Student: Which surface of the target does this nanobody cover?

Tutor: A mostly helical patch and its adjoining loops on a carrier domain-containing protein from Halieaceae. Structures and outcomes here are all computed, not measured, with each effect reflecting how a model rates the interface.

Student: The target sequence is: MADYQSCLAFLCELLQKYNRKRVMINENTGLVTDLGLSSLEVMEVIEQIEDHYDISIPLNILPDVNTVADLARKIRDINS

The starting binder is: EVQLVESGGGLVQAGGSLRLSCVASGITIGGRFLAWYRQPPGNERDWVATIFRKRLYYADSVKGRFTVSRDNAKNTLYLQMNSLEPEDTATYYCWDLEGRIWGQGTLVTVSS

Predicted structure:
């Protein structure tokens, strides 16, 4: 079972691949608003998360996810 | 300034059809992740359909009845709703992932 801190660590590492602007990535970092991810990049990140945790992320939650913390909480909740 | 404006909602009898439109301004919609959501009266928002590039995704409850599409020349997202049921009654919203912008919504009421 993934907890919040392990999800956060995984996400911060994963998102470094997309950190073209070399911003600090932490729980308050916005996927779109700070990192500037395109629709494709967001979906690539989602797919990598699904593969890593062997889960399906429902599309209903996407509007609630802005920051790394938001995403980590959703992953934890799905894995719980 | 990015705006999404839905239209096409109304009152329809069960078994009927409606086509919703979502006109975008301030962005070019081609290739973007765009979705329809709905909020039934007094209930939580439910995902309905998504178009992303050439891929179409649907909630199980609407598969075979609803079709999402876009017209890049008109910068418009569509939702064709066929075989409407009373449980489809909701305010329908379009949503743009990259802009994180909602439209104002258009009410669909399906009477039995």
């Amino acid at each position: 079972m993934a907890d919040y801190q392990s999800c956060l660590a995984f996400l911060c590492e994963l998102l470094q691949k997309y950190n073209r602007k070399r911003v600090m990535i932490n729980e308050n970092t916005g996927l779109v608003t700070d990192l500037g991810l395109s629709s494709l990049e967001v979906m690539e990140v989602i797919e990598q998360i699904e593969d890593h945790y062997d889960i399906s992320i429902p599309l209903n939650i996407l509007p609630d996810v802005n920051t790394v913390a938001d995403l980590a909480r959703k992953i934890r909740d799905i894995n719980s | 300034e990015v705006q999404l404006v839905e239209s096409g909602g109304g009152l329809v009898q069960a078994g009927g059809s409606l086509r919703l439109s979502c006109v975008a301004s301030g962005i070019t919609i081609g290739g973007r992740f765009l979705a329809w959501y709905r909020q039934p009266p007094g209930n939580e928002r439910d995902w309905v359909a998504t178009i992303f590039r050439k891929r179409l995704y649907y909630a199980d409850s609407v598969k075979g009845r609803f079709t999402v599409s876009r017209d890049n020349a008109k910068n418009t997202l569509y939702l064709q709703m066929n075989s409407l049921e009373p449980e489809d009654t909701a305010t329908y919203y379009c949503w743009d992932l990259e802009g994180r912008i909602w439209g104002q919504g258009t009410l669909v009421t399906v009477s039995s």

Numbering is sequential along each chain, not by an antibody scheme. Is a binder with F33Q and R100I predicted to be better, worse or the same?

Tutor: Far worse. The binder's Phe33, in CDR1, rests against the target's Met43, Leu59 and Leu62, while its Arg100, in CDR3, hydrogen-bonds to the backbone of target Pro63 and Val65. The variant has no reliable pose, and the two mutations' effects cannot be separated.

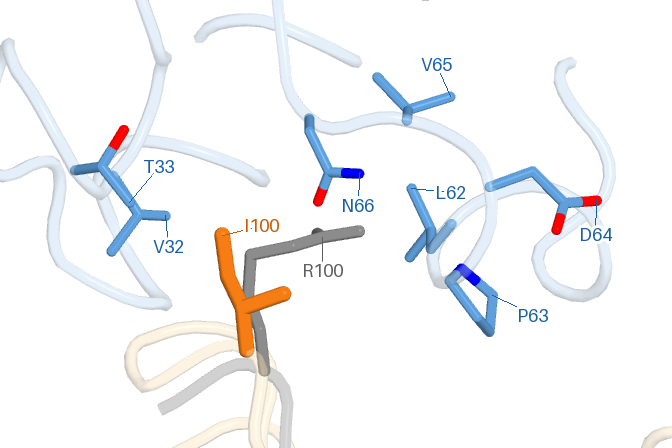
R100I beside target Pro63, Val65 and Asn66, with the old side chain gray, the new one orange and target residues blue, as in all close-ups. In every panel, a dashed line is a polar contact in that particular model; the description keeps to bonds found in a majority of the models.

Student: How would binding shift with E98K?

Tutor: It would likely weaken. Glu98, in the binder's CDR3, lies against target Ser38 and hydrogen-bonds to Ser39, including its backbone. Lysine cannot accept hydrogen bonds as a carboxylate does, which may be why the model finds no convincing placement.

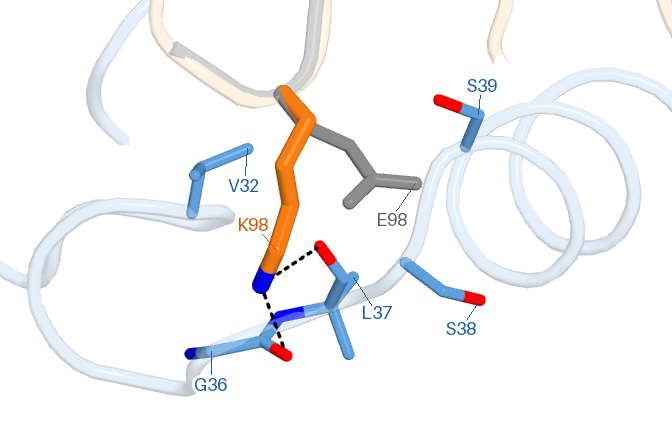
E98K near target Leu37, Ser38 and Ser39.

Student: Is L56K harmful or helpful to the complex?

Tutor: Roughly neutral, by prediction. Neither leucine nor lysine at this CDR2 position keeps steady contact with the target. The starting design remains the current lead.

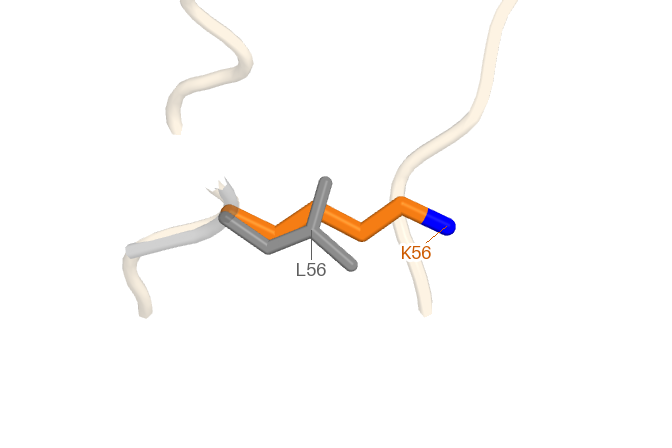
L56K, with no target residue near enough to draw.

Student: Does W95F improve binding, or is it a liability?

Tutor: It is a large predicted liability. The binder's Trp95, in CDR3, covers target Leu62 and Pro63. Phenylalanine is aromatic too, but the pose becomes uncertain, suggesting that this nonpolar spot needs the broader indole ring.

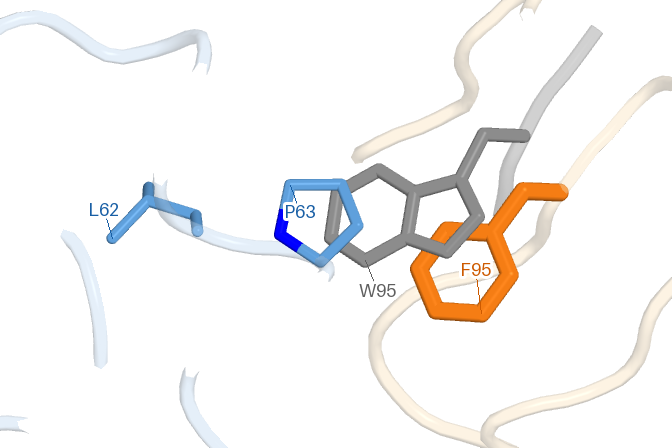
W95F beside target Leu62 and Pro63.

Student: Is binding preserved with Y57F?

Tutor: Preserved and improved, the model predicts. Both rings at this CDR2 position lean on target Leu59, so the contacts don't explain the gain, though shedding a hydroxyl may suit that greasy neighbor. This variant becomes the current lead.

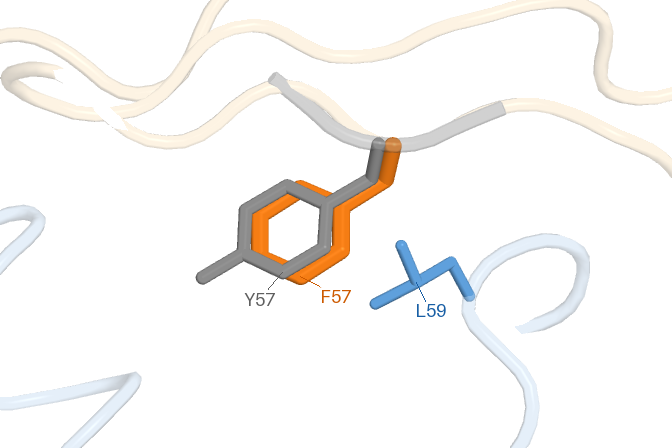
Y57F beside target Leu59.

Student: Is adding G30E and G31D better, worse or the same?

Tutor: Better in the prediction, and both carry forward. In CDR1, position 30 has no lasting target contact and position 31 only grazes target Ser39, before and after.

Elsewhere, binder Arg53 gains contact with target Leu40, and Arg100 gains a hydrogen bond to the target's Leu62 backbone. Binder Tyr37 switches its hydrogen bond from the backbone of target Leu59 to that of Asn60, while binder Arg45 loses target Pro63 and a salt bridge to Asp64. Replacing flexible glycines might settle the loop, but neither mutation can be credited alone.

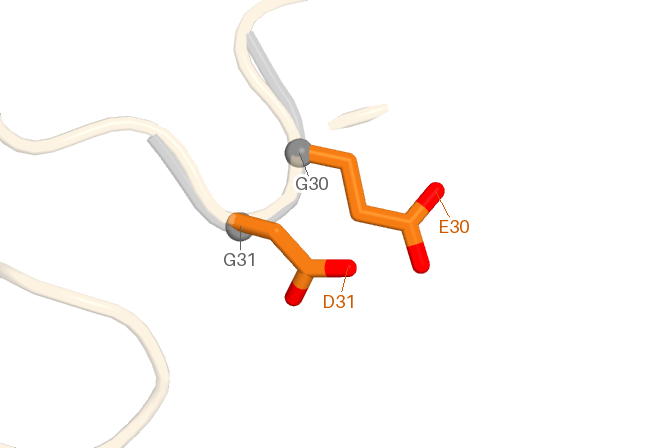
G30E and G31D, with no target residue near enough to draw.

Student: What would R32P with W95Y do to binding?

Tutor: It would likely weaken it greatly, and no dependable pose emerges. Binder Arg32 only brushes target Ser39, but proline could distort CDR1. Tyrosine also offers target Leu62 and Pro63 a smaller ring than tryptophan, so either mutation could be responsible.

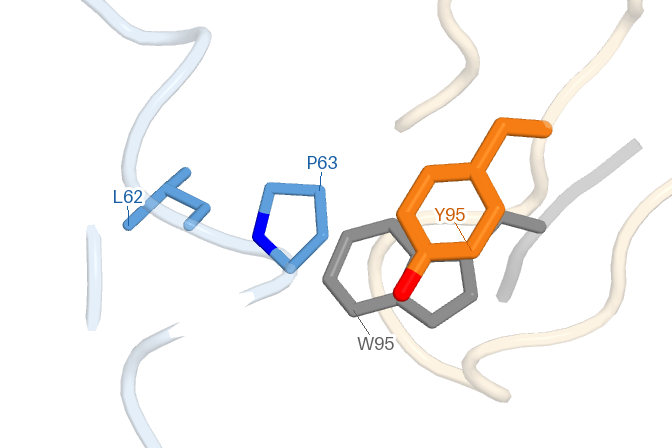
W95Y beside target Leu62 and Pro63.

Student: Do F33A and F52T together harm or help?

Tutor: They are predicted to do great harm. Binder Ala33 keeps the backbone hydrogen bond to target Ser39 but no longer reaches Met43, Leu59 or Leu62. In CDR2, Phe52 covers target Ser39, Leu40 and Met43, whereas threonine just skims Met43. Binder Phe57 and Trp47 pick up contacts, but the two small side chains probably leave too much nonpolar surface bare.

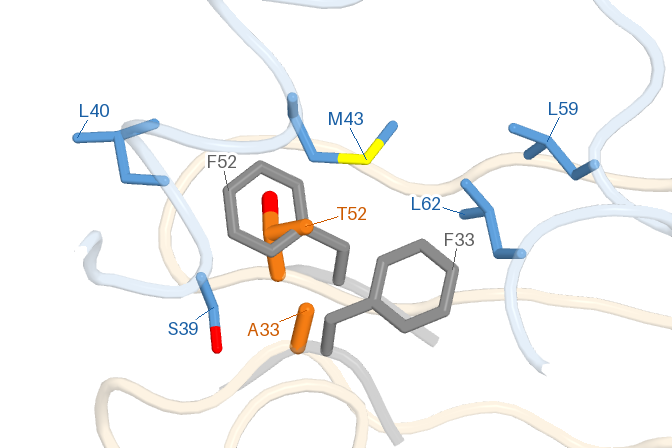
F33A and F52T facing target Ser39, Leu40, Met43, Leu59 and Leu62.

Student: Is F57Y with E98M an improvement or a liability?

Tutor: A severe liability in the model, which cannot place the binder with confidence. The hydroxyl returns beside target Leu59, undoing an earlier gain, and methionine is a poor substitute for glutamate in hydrogen-bonding to target Ser39. Both may contribute.

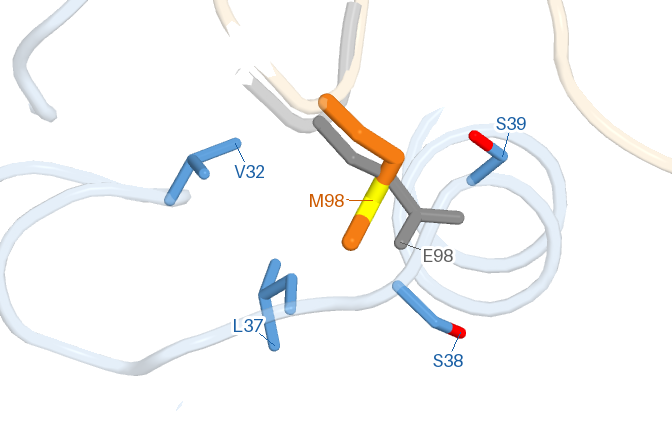
E98M near target Leu37, Ser38 and Ser39.

Student: Does binding hold up with W95D?

Tutor: No, predicted binding drops sharply and the pose is unresolved. Aspartate is short and charged, so it presumably makes a poor cover for target Leu62 and Pro63.

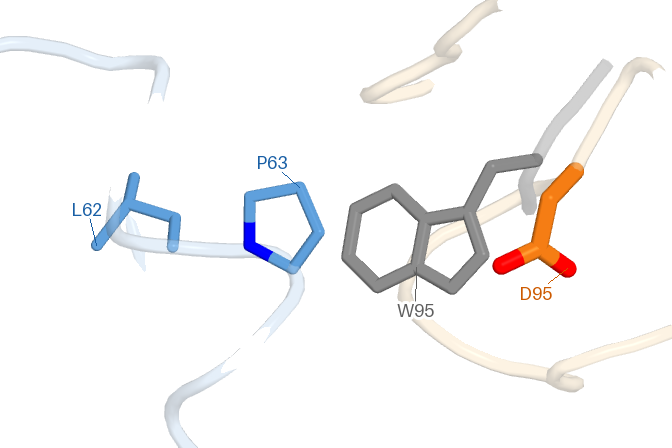
W95D beside target Leu62 and Pro63.

Student: How do R32P and F52I compare with the current lead?

Tutor: They are predicted to be far worse, with no trustworthy pose. Isoleucine stays hydrophobic but lacks the flat ring that binder Phe52 lays over target Ser39, Leu40 and Met43. With proline also entering CDR1, the cause is ambiguous.

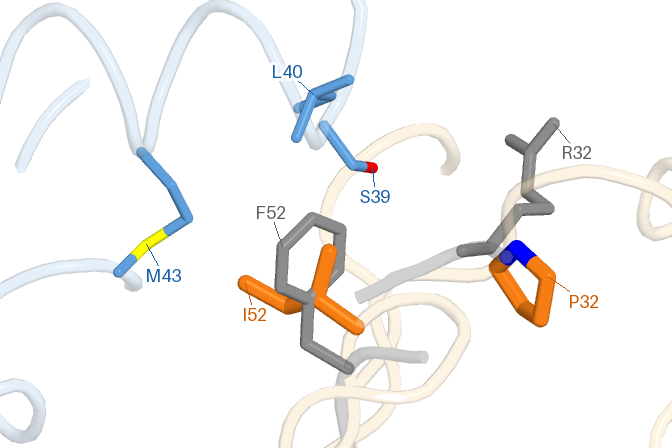
F52I and R32P, with target Ser39, Leu40 and Met43.

Student: Which way would R100Q move binding?

Tutor: It would probably weaken. In the current lead, Arg100 touches target Val32 and Asn66 and hydrogen-bonds to the backbone of Leu62, Pro63 and Val65. Glutamine keeps only the Val32 contact, and binder Arg53 loses target Leu40. Arginine's reach and multiple donors seem suited to those backbone carbonyls.

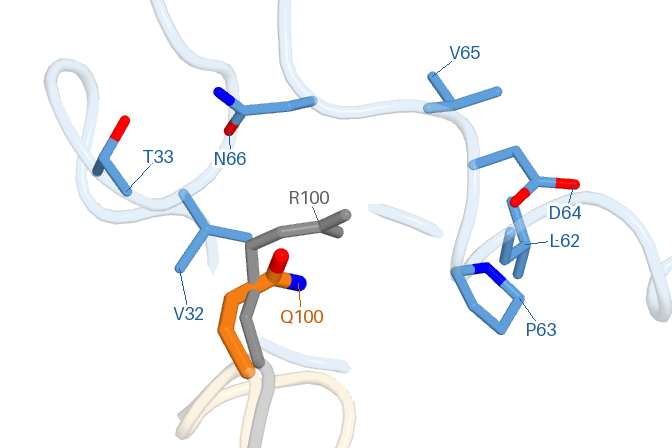
R100Q near target Val32, Leu62, Pro63, Val65 and Asn66.

Student: Are F52Y and F57W helpful or harmful?

Tutor: Very harmful, according to the prediction. Binder Tyr52 gains a hydrogen bond to the target's Leu40 backbone but gives up Met43. Trp57 has no steady hold on target Leu59, although binder Trp47 now touches it, and Arg53 loses Leu40. The new bond apparently cannot repay the lost packing, though neither mutation is isolated.

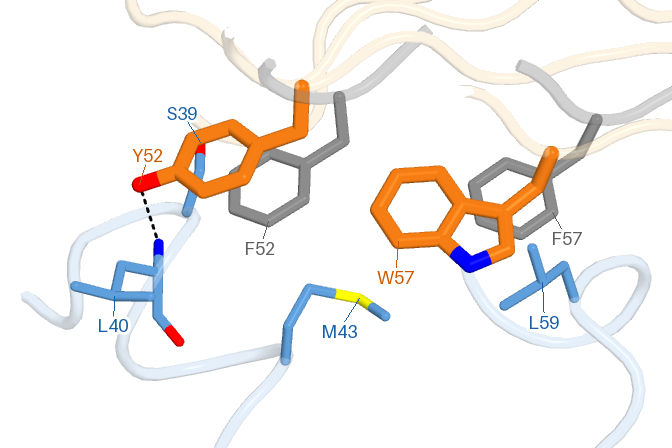
F52Y and F57W facing target Ser39, Leu40, Met43 and Leu59.

Student: Is R100Y an asset or a liability?

Tutor: A major predicted liability. Tyrosine lies against target Val32, Val65 and Asn66 and keeps the Val65 backbone hydrogen bond, but those to Leu62 and Pro63 disappear. Binder Tyr37 also loses its bond to target Asn60. Bulk seems unable to replace arginine's hydrogen bonding.

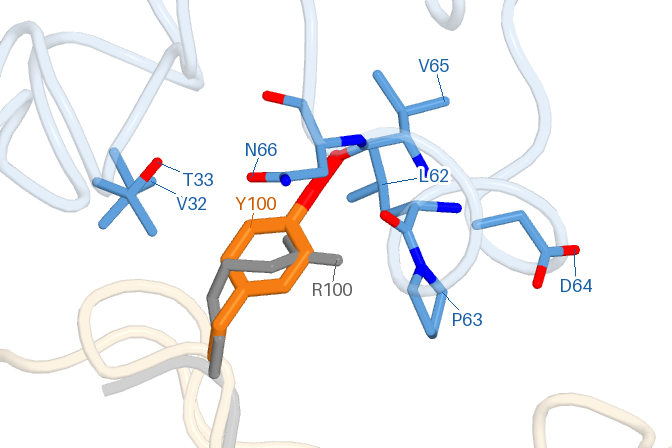
R100Y near target Val32, Leu62, Pro63, Val65 and Asn66.

Student: Is binding maintained with F33L?

Tutor: Maintained and greatly improved, by prediction, so this becomes the current lead. Binder Leu33 keeps the backbone hydrogen bond to target Ser39 and the packing against Met43 and Leu62, while letting go of Leu59. Binder Leu97 gains contact with Ser39. Leucine may fit more snugly than a rigid ring while still filling space that alanine cannot.

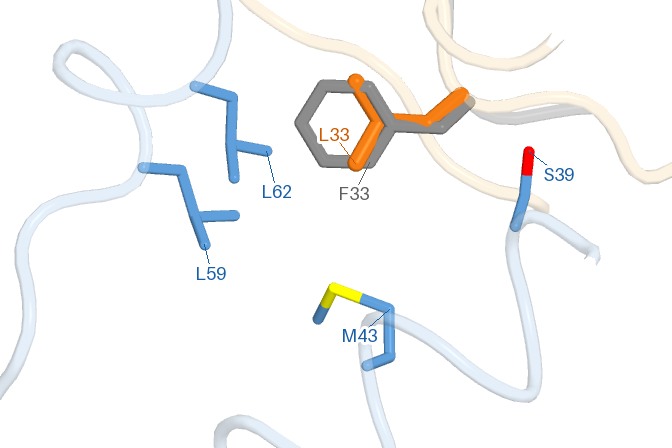
F33L among target Ser39, Met43, Leu59 and Leu62.

Student: Is F57Y with R100N better, worse or about equal?

Tutor: Far worse in the model. Binder Tyr57 still meets target Leu59, but Asn100 only grazes Pro63 and Asn66, without arginine's backbone hydrogen bonds. Binder Leu33 also loses target Leu62. Asparagine is probably too short, though the restored hydroxyl may share the cost.

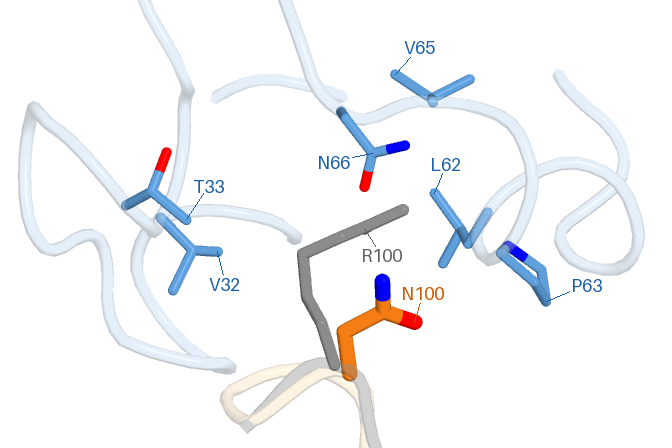
R100N near target Leu62, Pro63, Val65 and Asn66.

Student: How would binding respond to W95F and L97F?

Tutor: It would likely fall steeply. Binder Phe95 keeps target Pro63 but loses Leu62. Nearby in CDR3, Leu97 sits against target Ser39 and Val42, whereas Phe97 touches Val32, Val42 and Leu62. Binder Glu98 also stops packing against Ser39. The added ring does not rescue W95F, and its own effect is unknown.

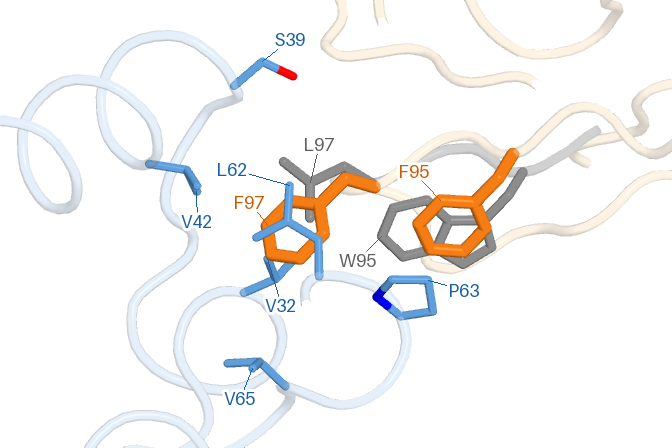
W95F and L97F facing target Val32, Ser39, Val42, Leu62 and Pro63.

Student: Which design comes out best overall?

Tutor: The one carrying G30E, G31D, F33L and Y57F. Its modelled interface is confident, and it is predicted to bind far better than the start.

Its sequence is: EVQLVESGGGLVQAGGSLRLSCVASGITIEDRLLAWYRQPPGNERDWVATIFRKRLFYADSVKGRFTVSRDNAKNTLYLQMNSLEPEDTATYYCWDLEGRIWGQGTLVTVSS

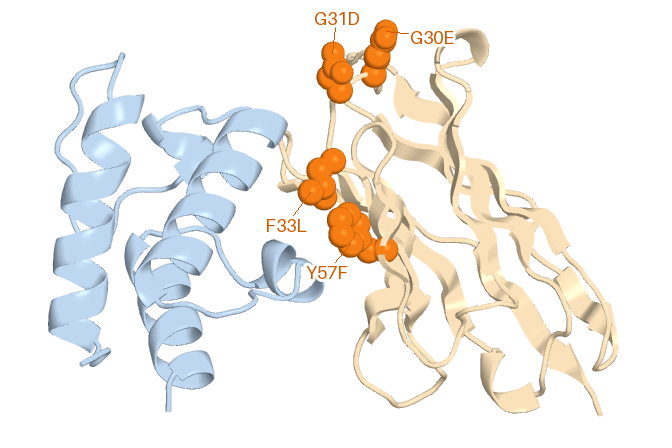
The whole final complex, with the target pale blue, the binder pale orange and side chains that differ from the start as orange spheres.

Student: So what does this target want from a binder?

Tutor: The predictions favor closely fitted hydrophobic side chains with well-placed polar anchors. On the binder, that means leucine at 33 against target Met43 and Leu62, phenylalanine at 57 against Leu59, and tryptophan at 95 over Leu62 and Pro63. Phe52 covers target Leu40 and Met43, and Leu97 meets Val42, though these two are only ever changed alongside other mutations.

The favored anchors are binder Glu98 at target Ser39 and binder Arg100 along the backbone of Leu62, Pro63 and Val65. The best design also has a salt bridge from its Arg55 to target Glu47, and support from framework Tyr37, Trp47 and Trp102, all untested by mutation. At the margins, the acidic pair at 30 and 31 is favored, and 56 tolerates lysine.

The predictions argue against shrinking Trp95, replacing Glu98 or Arg100, or restoring the hydroxyl at 57. Less certainly, they disfavor proline at 32, tryptophan at 57, and very small side chains at 33 and 52.